# A nanobody against transmembrane protein 256 homolog

The target is transmembrane protein 256 homolog.

Target sequence: MAESRQAKLARHGRMFLRIGAVSGFAAVVLGGYGAHVLKTRTGVEHEITTFDSANKYHLIHSLALLAVPHTRKPLLTGSLMTAGIIGFCGTGYYYSMTSDATPVKLMPIGGLLLMAAWLAMAL

Starting nanobody sequence: QVQLQESGGGLVQAGGSLRLSCTTSGFDVSNYPMSWFRQAPGEEREFVGEIGPGDGSTRYADSVKGRFTISRDNAKNTFYLQMNSLKTEDTAVYYCARFNQARGQADSPAGQDPWGQGTQVTVSS

Predicted structure:
């Protein structure tokens, strides 16, 4: 019949655990790209710095997604965390790999979503 | 259309100063690394300097460091090359360009797309 509230919360938690695992894998792969490809290029020091910051945040918040099953509101926390990763880390990767800073104004929005996710995790 | 147009070139005596402008259209100049190159007759285009997006950090070729300054006016979608203490070896056609990381390195001509048409700077003794 209808899914129970506890079963729904558990399903959402497992979903974000899987998202966190895949994201963590992607963050490790991108770290390799940064170390072996991007850092060998000349004249892109700002891009390398931004990439390292994006990769650091990507790894940290991928790990945080693994804790979402233990939160009181896994859908809210996991969704904010995932959106924050895309908005902050995705934008940082785009800029660092293209030198196109057009979407950089979205990074503060991604950062706010990450902050909201941490607060949601605490509540 | 993405376009770059240099202006401000001319004849100047050694020790003098000159300011080049690169007026851009079709994109926001503050969002991309923008560069100056120069080409003396019979030589390849040589990196002069670059201004990054955002806060506009700059870097310069050793041959011009301390004498040339790059700046940007975002409201006019224009960036500049201020050339001071000019020497006869600074005589060249000066080009502005936008860095395209997919094309190559920031300090190589192959990494730039698009280019301006160039403006002649001649430094007389």
């Amino acid at each position: 019949m209808a899914e129970s509230r506890q079963a729904k919360l558990a399903r959402h938690g497992r979903m974000f655990l899987r998202i966190g695992a895949v994201s963590g894998f992607a963050a490790v792969v991108l770290g390799g790209y940064g170390a072996h490809v991007l850092k060998t290029r000349t004249g892109v020091e700002h891009e390398i710095t931004t990439f390292d910051s994006a990769n650091k945040y990507h790894l940290i918040h991928s790990l945080a997604l693994l804790a979402v099953p233990h939160t009181r509101k896994p859908l809210l926390t996991g969704s904010l965390m995932t959106a924050g990763i895309i908005g902050f880390c995705g934008t940082g990767y785009y800029y660092s790999m293209t030198s196109d800073a057009t979407p950089v104004k979205l990074m503060p929005i991604g950062g706010l979503l990450l902050m909201a996710a941490w607060l949601a995790m605490a509540l | 259309q993405v376009q770059l147009q240099e202006s401000g070139g001319g004849l100047v005596q050694a020790g003098g100063s000159l300011r080049l402008s690169c007026t851009t259209s079709g994109f926001d100049v503050s969002n991309y690394p923008m560069s100056w190159f120069r080409q003396a007759p019979g030589e390849e285009r040589e990196f002069v300097g670059e201004i990054g997006p955002g806060d506009g950090s700059t870097r310069y070729a050793d041959s011009v460091k301390g004498r040339f300054t790059i700046s940007r006016d975002n409201a006019k979608n224009t960036f500049y090359l201020q050339m001071n203490s000019l020497k006869t070896e600074d005589t060249a056609v000066y080009y502005c360009a936008r860095f395209n990381q997919a094309r190559g390195q920031a300090d190589s001509p192959a990494g730039q797309d698009p280019w301006g048409q160039g403006t002649q700077v001649t430094v007389s003794s």

The structures here are computed, and every binding outcome is inferred from them rather than measured.

## CDR3 and the target loop around R41

Trial 1 makes G104E in the binder's CDR3 (numbering is sequential along each chain), and predicted binding is far weaker. G104 hydrogen-bonds through its backbone to target R41. A glutamate might seem a natural partner for that arginine, but the variant has no reliable pose. The site may need glycine's small size or backbone freedom.

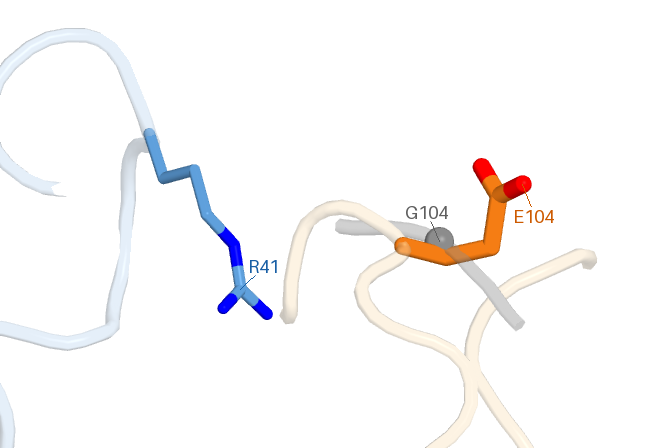
G104E beside target R41, with the old side chain gray, the new one orange and the target blue. Here and below, any dashes link polar atoms that lie close in one sampled model; only those that persist from model to model count as bonds in the text.

Trial 2 tries Q105Y next door, with a strongly negative predicted effect. Binder Q105 rests against target R41 and hydrogen-bonds to both the backbone and side chain of T42. The tyrosine variant cannot be placed with confidence; plausibly a bulky ring cannot reproduce that close polar fit.

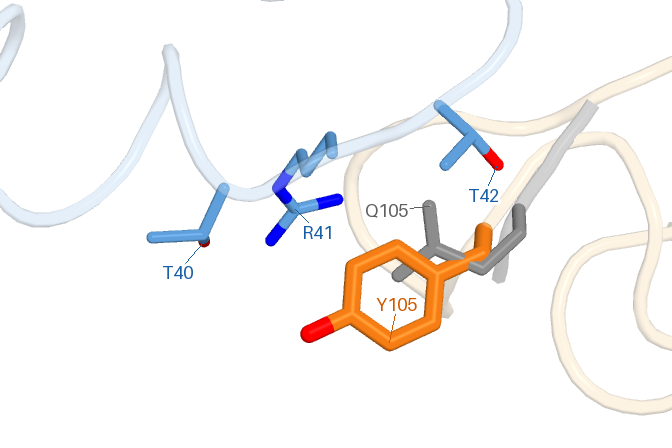
Q105Y with target T40, R41 and T42.

In trial 3, Q101V makes the nanobody less likely to bind, by the model. Binder Q101 links separate stretches of the target: its backbone hydrogen-bonds to R41, while its side chain bonds to S99 and the S96 backbone and lies against M97 and T98 at a helix end. No dependable pose emerges, but valine lacks both the reach and the amide for those side-chain bonds.

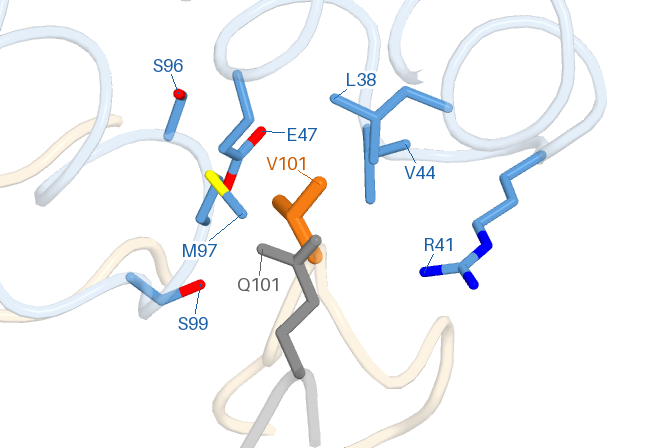
Q101V among target residues including R41, S96, M97 and S99.

## CDR1 and CDR3 around target S99 and D100

Trial 4 pairs Y32V with P33F in CDR1 and is predicted to be severely damaging. Binder Y32 touches and hydrogen-bonds to target D100, and P33 sits against target S99. Valine removes the hydroxyl, while phenylalanine replaces a compact, rigid residue with a large one. The pose is uncertain, and either mutation could be responsible.

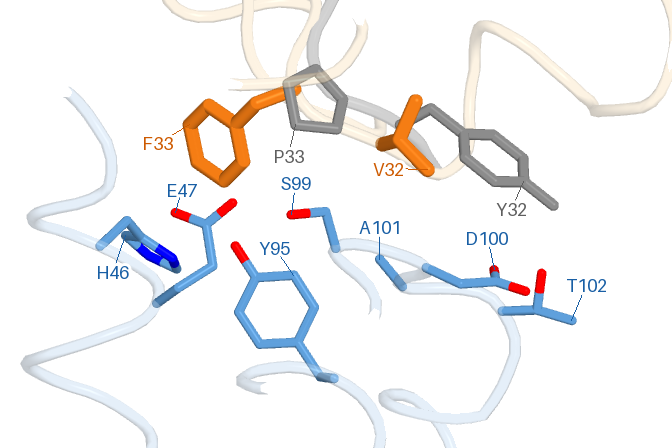
Y32V and P33F near target Y95, S99, D100 and A101.

Trial 5 combines Y32F and Q101R, and predicted binding is much weaker. Phenylalanine keeps the ring that meets target D100 but cannot hydrogen-bond to it. Arginine puts a longer, charged group where glutamine's amide meets target S96 and S99. With no trustworthy pose, these remain chemical guesses.

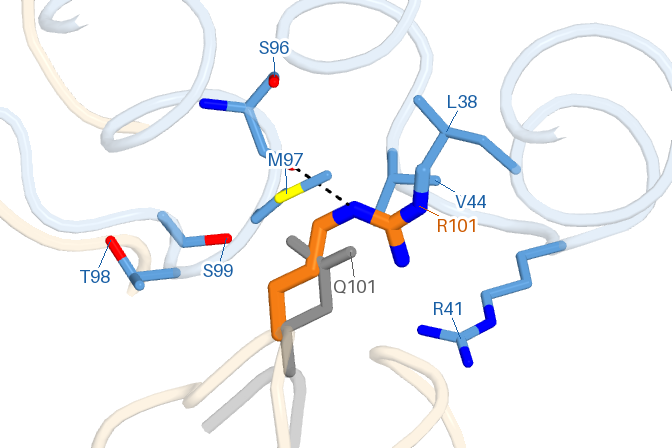
Q101R with target R41 and the stretch from S96 to S99.

For Y32N with F99H, trial 6, the predicted effect is strongly negative. Binder F99, in CDR3, lies against target V44 and S99. Histidine makes that ring smaller and more polar, while asparagine removes the ring beside target D100. Lost packing is a reasonable inference, though the model does not settle on a complex.

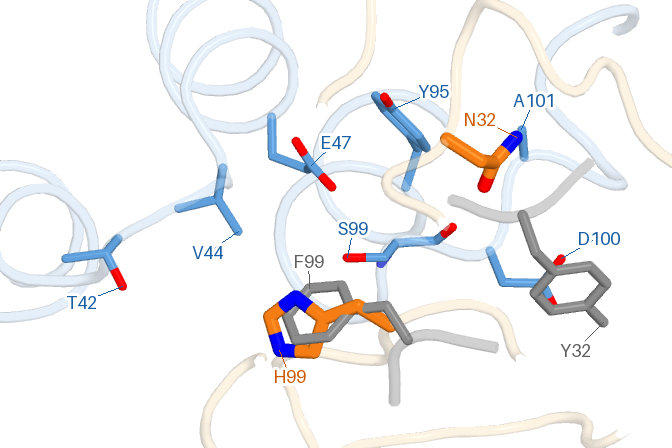
Y32N and F99H near target V44, E47, S99 and D100.

Trial 7 joins F99H to G104I, and the variant is far less likely to bind, by the model. It puts the same polar ring at the contact with target V44 and a branched side chain where the binder backbone meets target R41. There is no reliable pose to show which matters more. The starting sequence remains the working design.

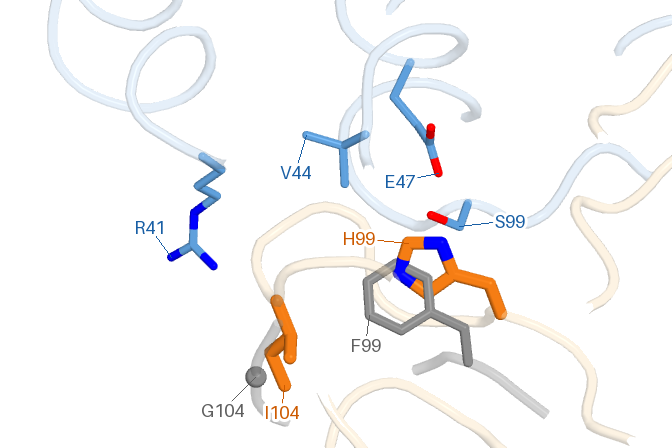
F99H and G104I with target R41, V44, E47 and S99.

## Across the CDRs, from target H46 to A101

Trial 8 introduces S57R in CDR2 together with F99Y, and predicted binding is stronger. Binder R57 keeps serine's hydrogen bond to target H46 and also lies against that residue. Binder Y99 preserves the packing with target V44 and S99 and adds a hydrogen bond to R41. Each extends an existing contact, so neither can take sole credit. Both enter the working design.

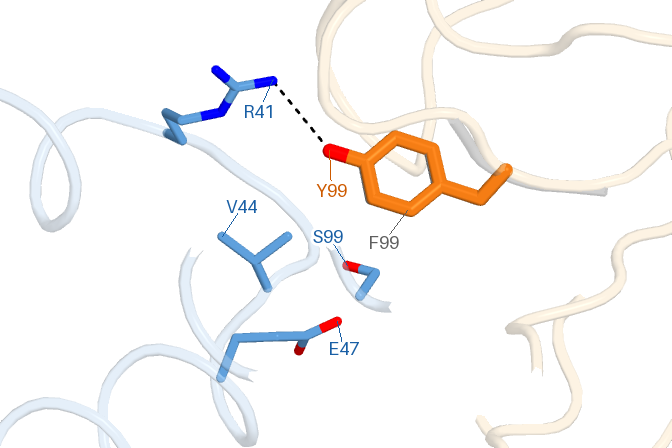
F99Y with target R41, V44, E47 and S99.

Trial 9, Y32H with R59I, is predicted to be damaging. In the current working design, binder Y32 simply rests against target D100, and histidine does the same. Isoleucine likewise retains binder R59's contact with target G43. The contacts do not explain the loss, and neither mutation is kept.

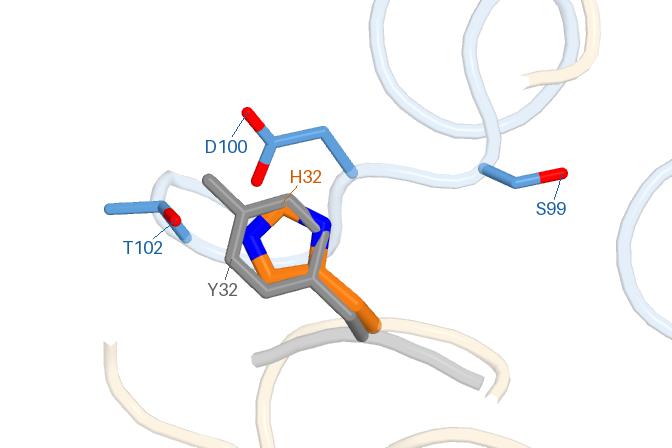
Y32H beside target S99, D100 and T102.

With N31S and A106H in trial 10, predicted binding is far weaker. Binder N31 makes a main-chain hydrogen bond with target A101 and nestles against A101 and T102. Binder A106 similarly pairs its backbone with that of target T42 and touches G43. Such close approaches probably leave little room for histidine, and serine may lose packing, but the variant's placement is uncertain.

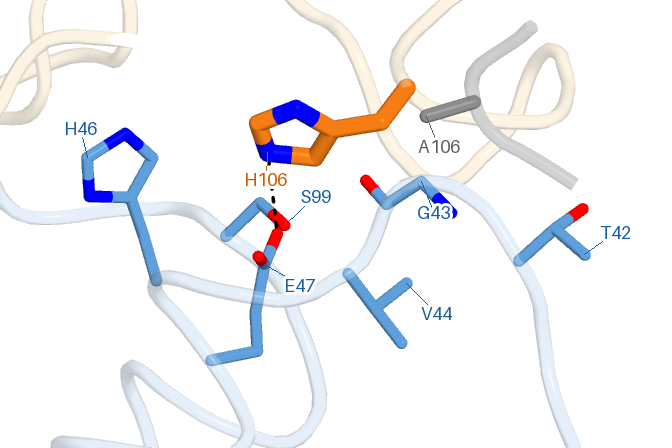
A106H near target T42, G43 and V44.

Trial 11 makes Q105S, which is predicted to be tolerated, with essentially no change. Serine still hydrogen-bonds to the backbone and side chain of target T42, and it leans on T42 where glutamine leans on R41. Read alongside Q105Y, this suggests that the position needs a slim polar group more than a particular length. The working design keeps Q105.

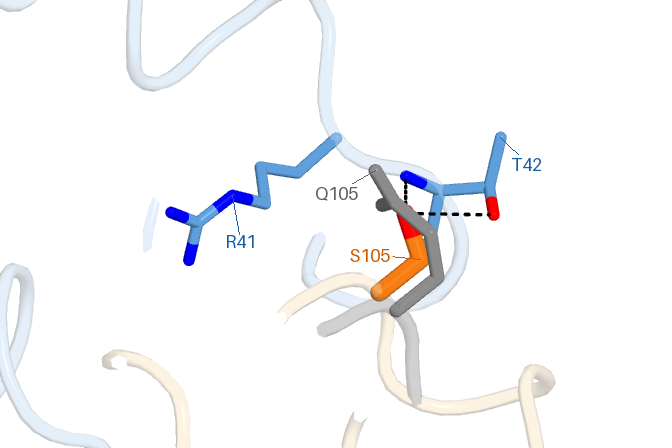
Q105S with target R41 and T42.

Trial 12 brings in P53F and G104Y, and the predicted effect is sharply negative. Binder P53 sits against target A101, while G104 supplies its backbone bond to target R41. Large rings could crowd either site, though no credible pose shows this. Every replacement of G104 so far fares badly, but only G104E tests the position alone.

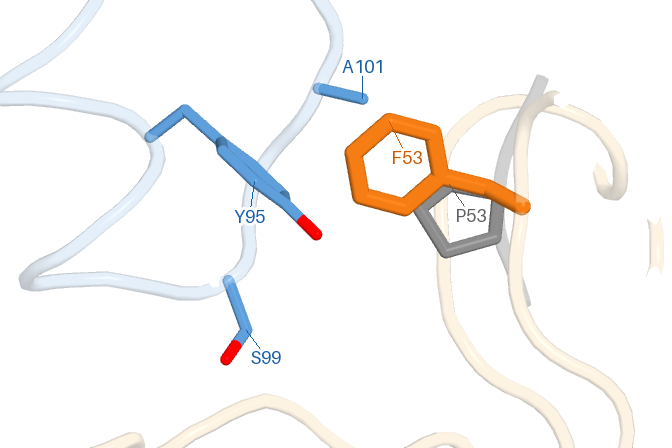
P53F beside target Y95, S99 and A101.

Trial 13 tests Q101R by itself, leaving the nanobody much less likely to bind, by the model. The complex is again poorly defined, and this time Y32F cannot be the cause. Since valine is also unfavorable, the likely requirement is glutamine's neutral amide, at the right distance to reach target S96 and S99. Arginine may also be repelled by target R41.

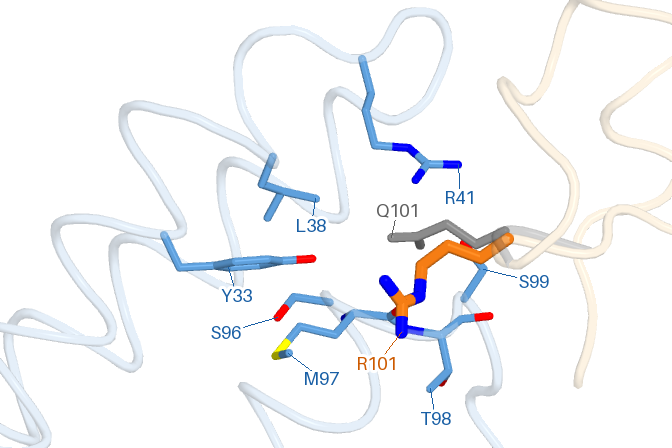
Q101R laid onto the earlier design's pose, with target residues including R41, S96 and S99.

## CDR2 and the target surface around V104, E47 and G43

Trial 14 makes G54L, which is predicted to be advantageous. Binder G54 has no persistent contact with the target, whereas leucine reaches A101 in a target loop and V104 in the following helix. Both are nonpolar, so covering this small hydrophobic patch probably accounts for the gain. L54 joins the working design.

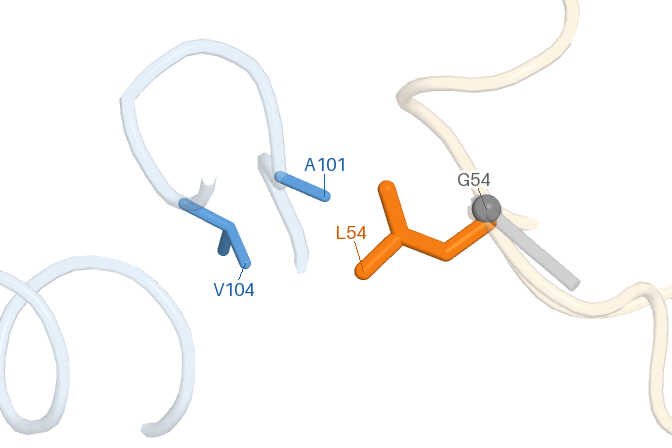
G54L with target A101 and V104.

Trial 15 combines G52R with the reversion Y99F, and the predicted effect is positive. Binder G52 makes no consistent contact, but R52 forms a salt bridge with target E47 and a hydrogen bond to the G43 backbone. By this stage binder Y99 no longer shows its bond to target R41, and phenylalanine keeps the same packing with V44 and S99. Elsewhere, binder R57 loses its packing against target H46. The new arginine is the likelier source of the gain, although this trial does not isolate it. Both mutations are carried forward.

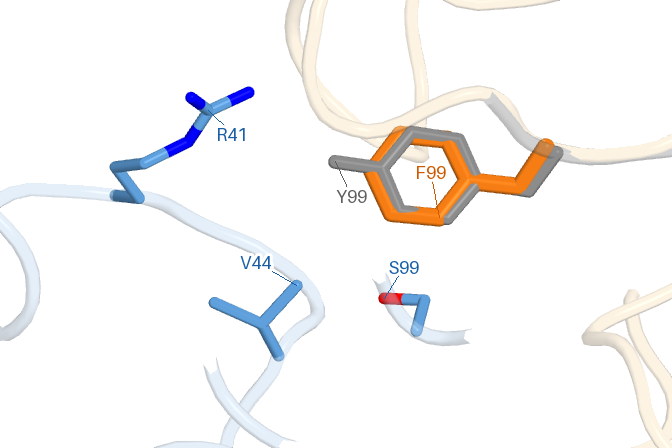
Y99F with target R41, V44 and S99.

In trial 16, R52Q gives weaker predicted binding. Glutamine only grazes target G43 and E47, and both the salt bridge and the hydrogen bond disappear. This single mutation supports the inference that binder position 52 benefits from arginine's reach and positive charge. R52 stays.

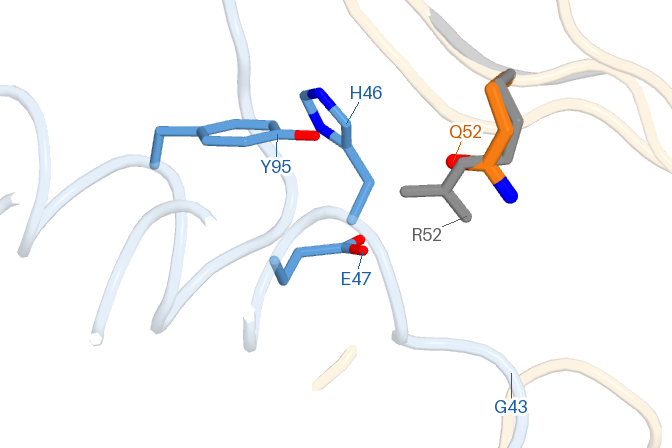
R52Q near target G43, H46, E47 and Y95.

Trial 17 pairs R59Y with A106I and is predicted to be highly damaging. Binder position 59 stays peripheral: arginine skims target G43, and tyrosine skims G43 and E45. Binder I106, however, loses alanine's contact with G43, and neighboring Q105 loses its hydrogen bonds to target T42. The larger residue at 106 may push this part of CDR3 away, though a contribution from R59Y cannot be excluded. Neither is kept.

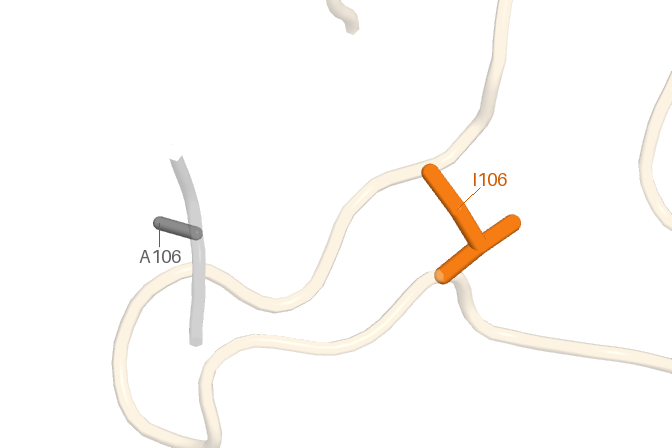
A106I, with the old binder laid onto the new pose.

## The whole interface

The best design overall comes from trial 15 and differs from the start by G52R, G54L and S57R. Its predicted binding is far stronger than that of the starting nanobody, and its interface is modelled with confidence.

Final sequence: QVQLQESGGGLVQAGGSLRLSCTTSGFDVSNYPMSWFRQAPGEEREFVGEIRPLDGRTRYADSVKGRFTISRDNAKNTFYLQMNSLKTEDTAVYYCARFNQARGQADSPAGQDPWGQGTQVTVSS

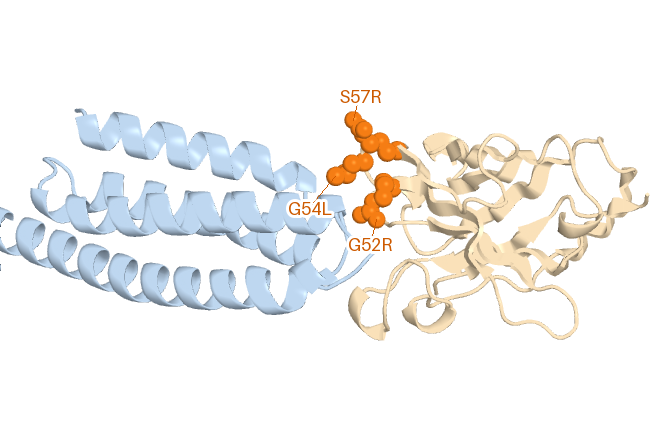
The final complex, with the target pale blue, the binder pale orange and the side chains that differ from the start as orange spheres.

The predictions favor a binder that holds both the target's R41–V44 loop and its S96–V104 stretch. In CDR3, that means glutamine at 101 to link them, glycine at 104, glutamine or serine at 105 for target T42, and a small residue such as alanine at 106. Binder position 99 suits phenylalanine or tyrosine against target V44 and S99.

In CDR2, they favor a long, positive side chain at 52 for target E47 and a hydrophobic one at 54 for target A101 and V104. The case for binder R57 is less clear, since it arrives in a pair and makes no steady contact in the final complex. Binder N31, Y32, P33 and P53 cover the target's S99–T102 loop and seem best retained, although each is changed only alongside another mutation.

The changes to avoid, by the model, are bulky side chains at binder positions 104 to 106, loss of the amide at 101, and a shorter, neutral replacement for the arginine at 52.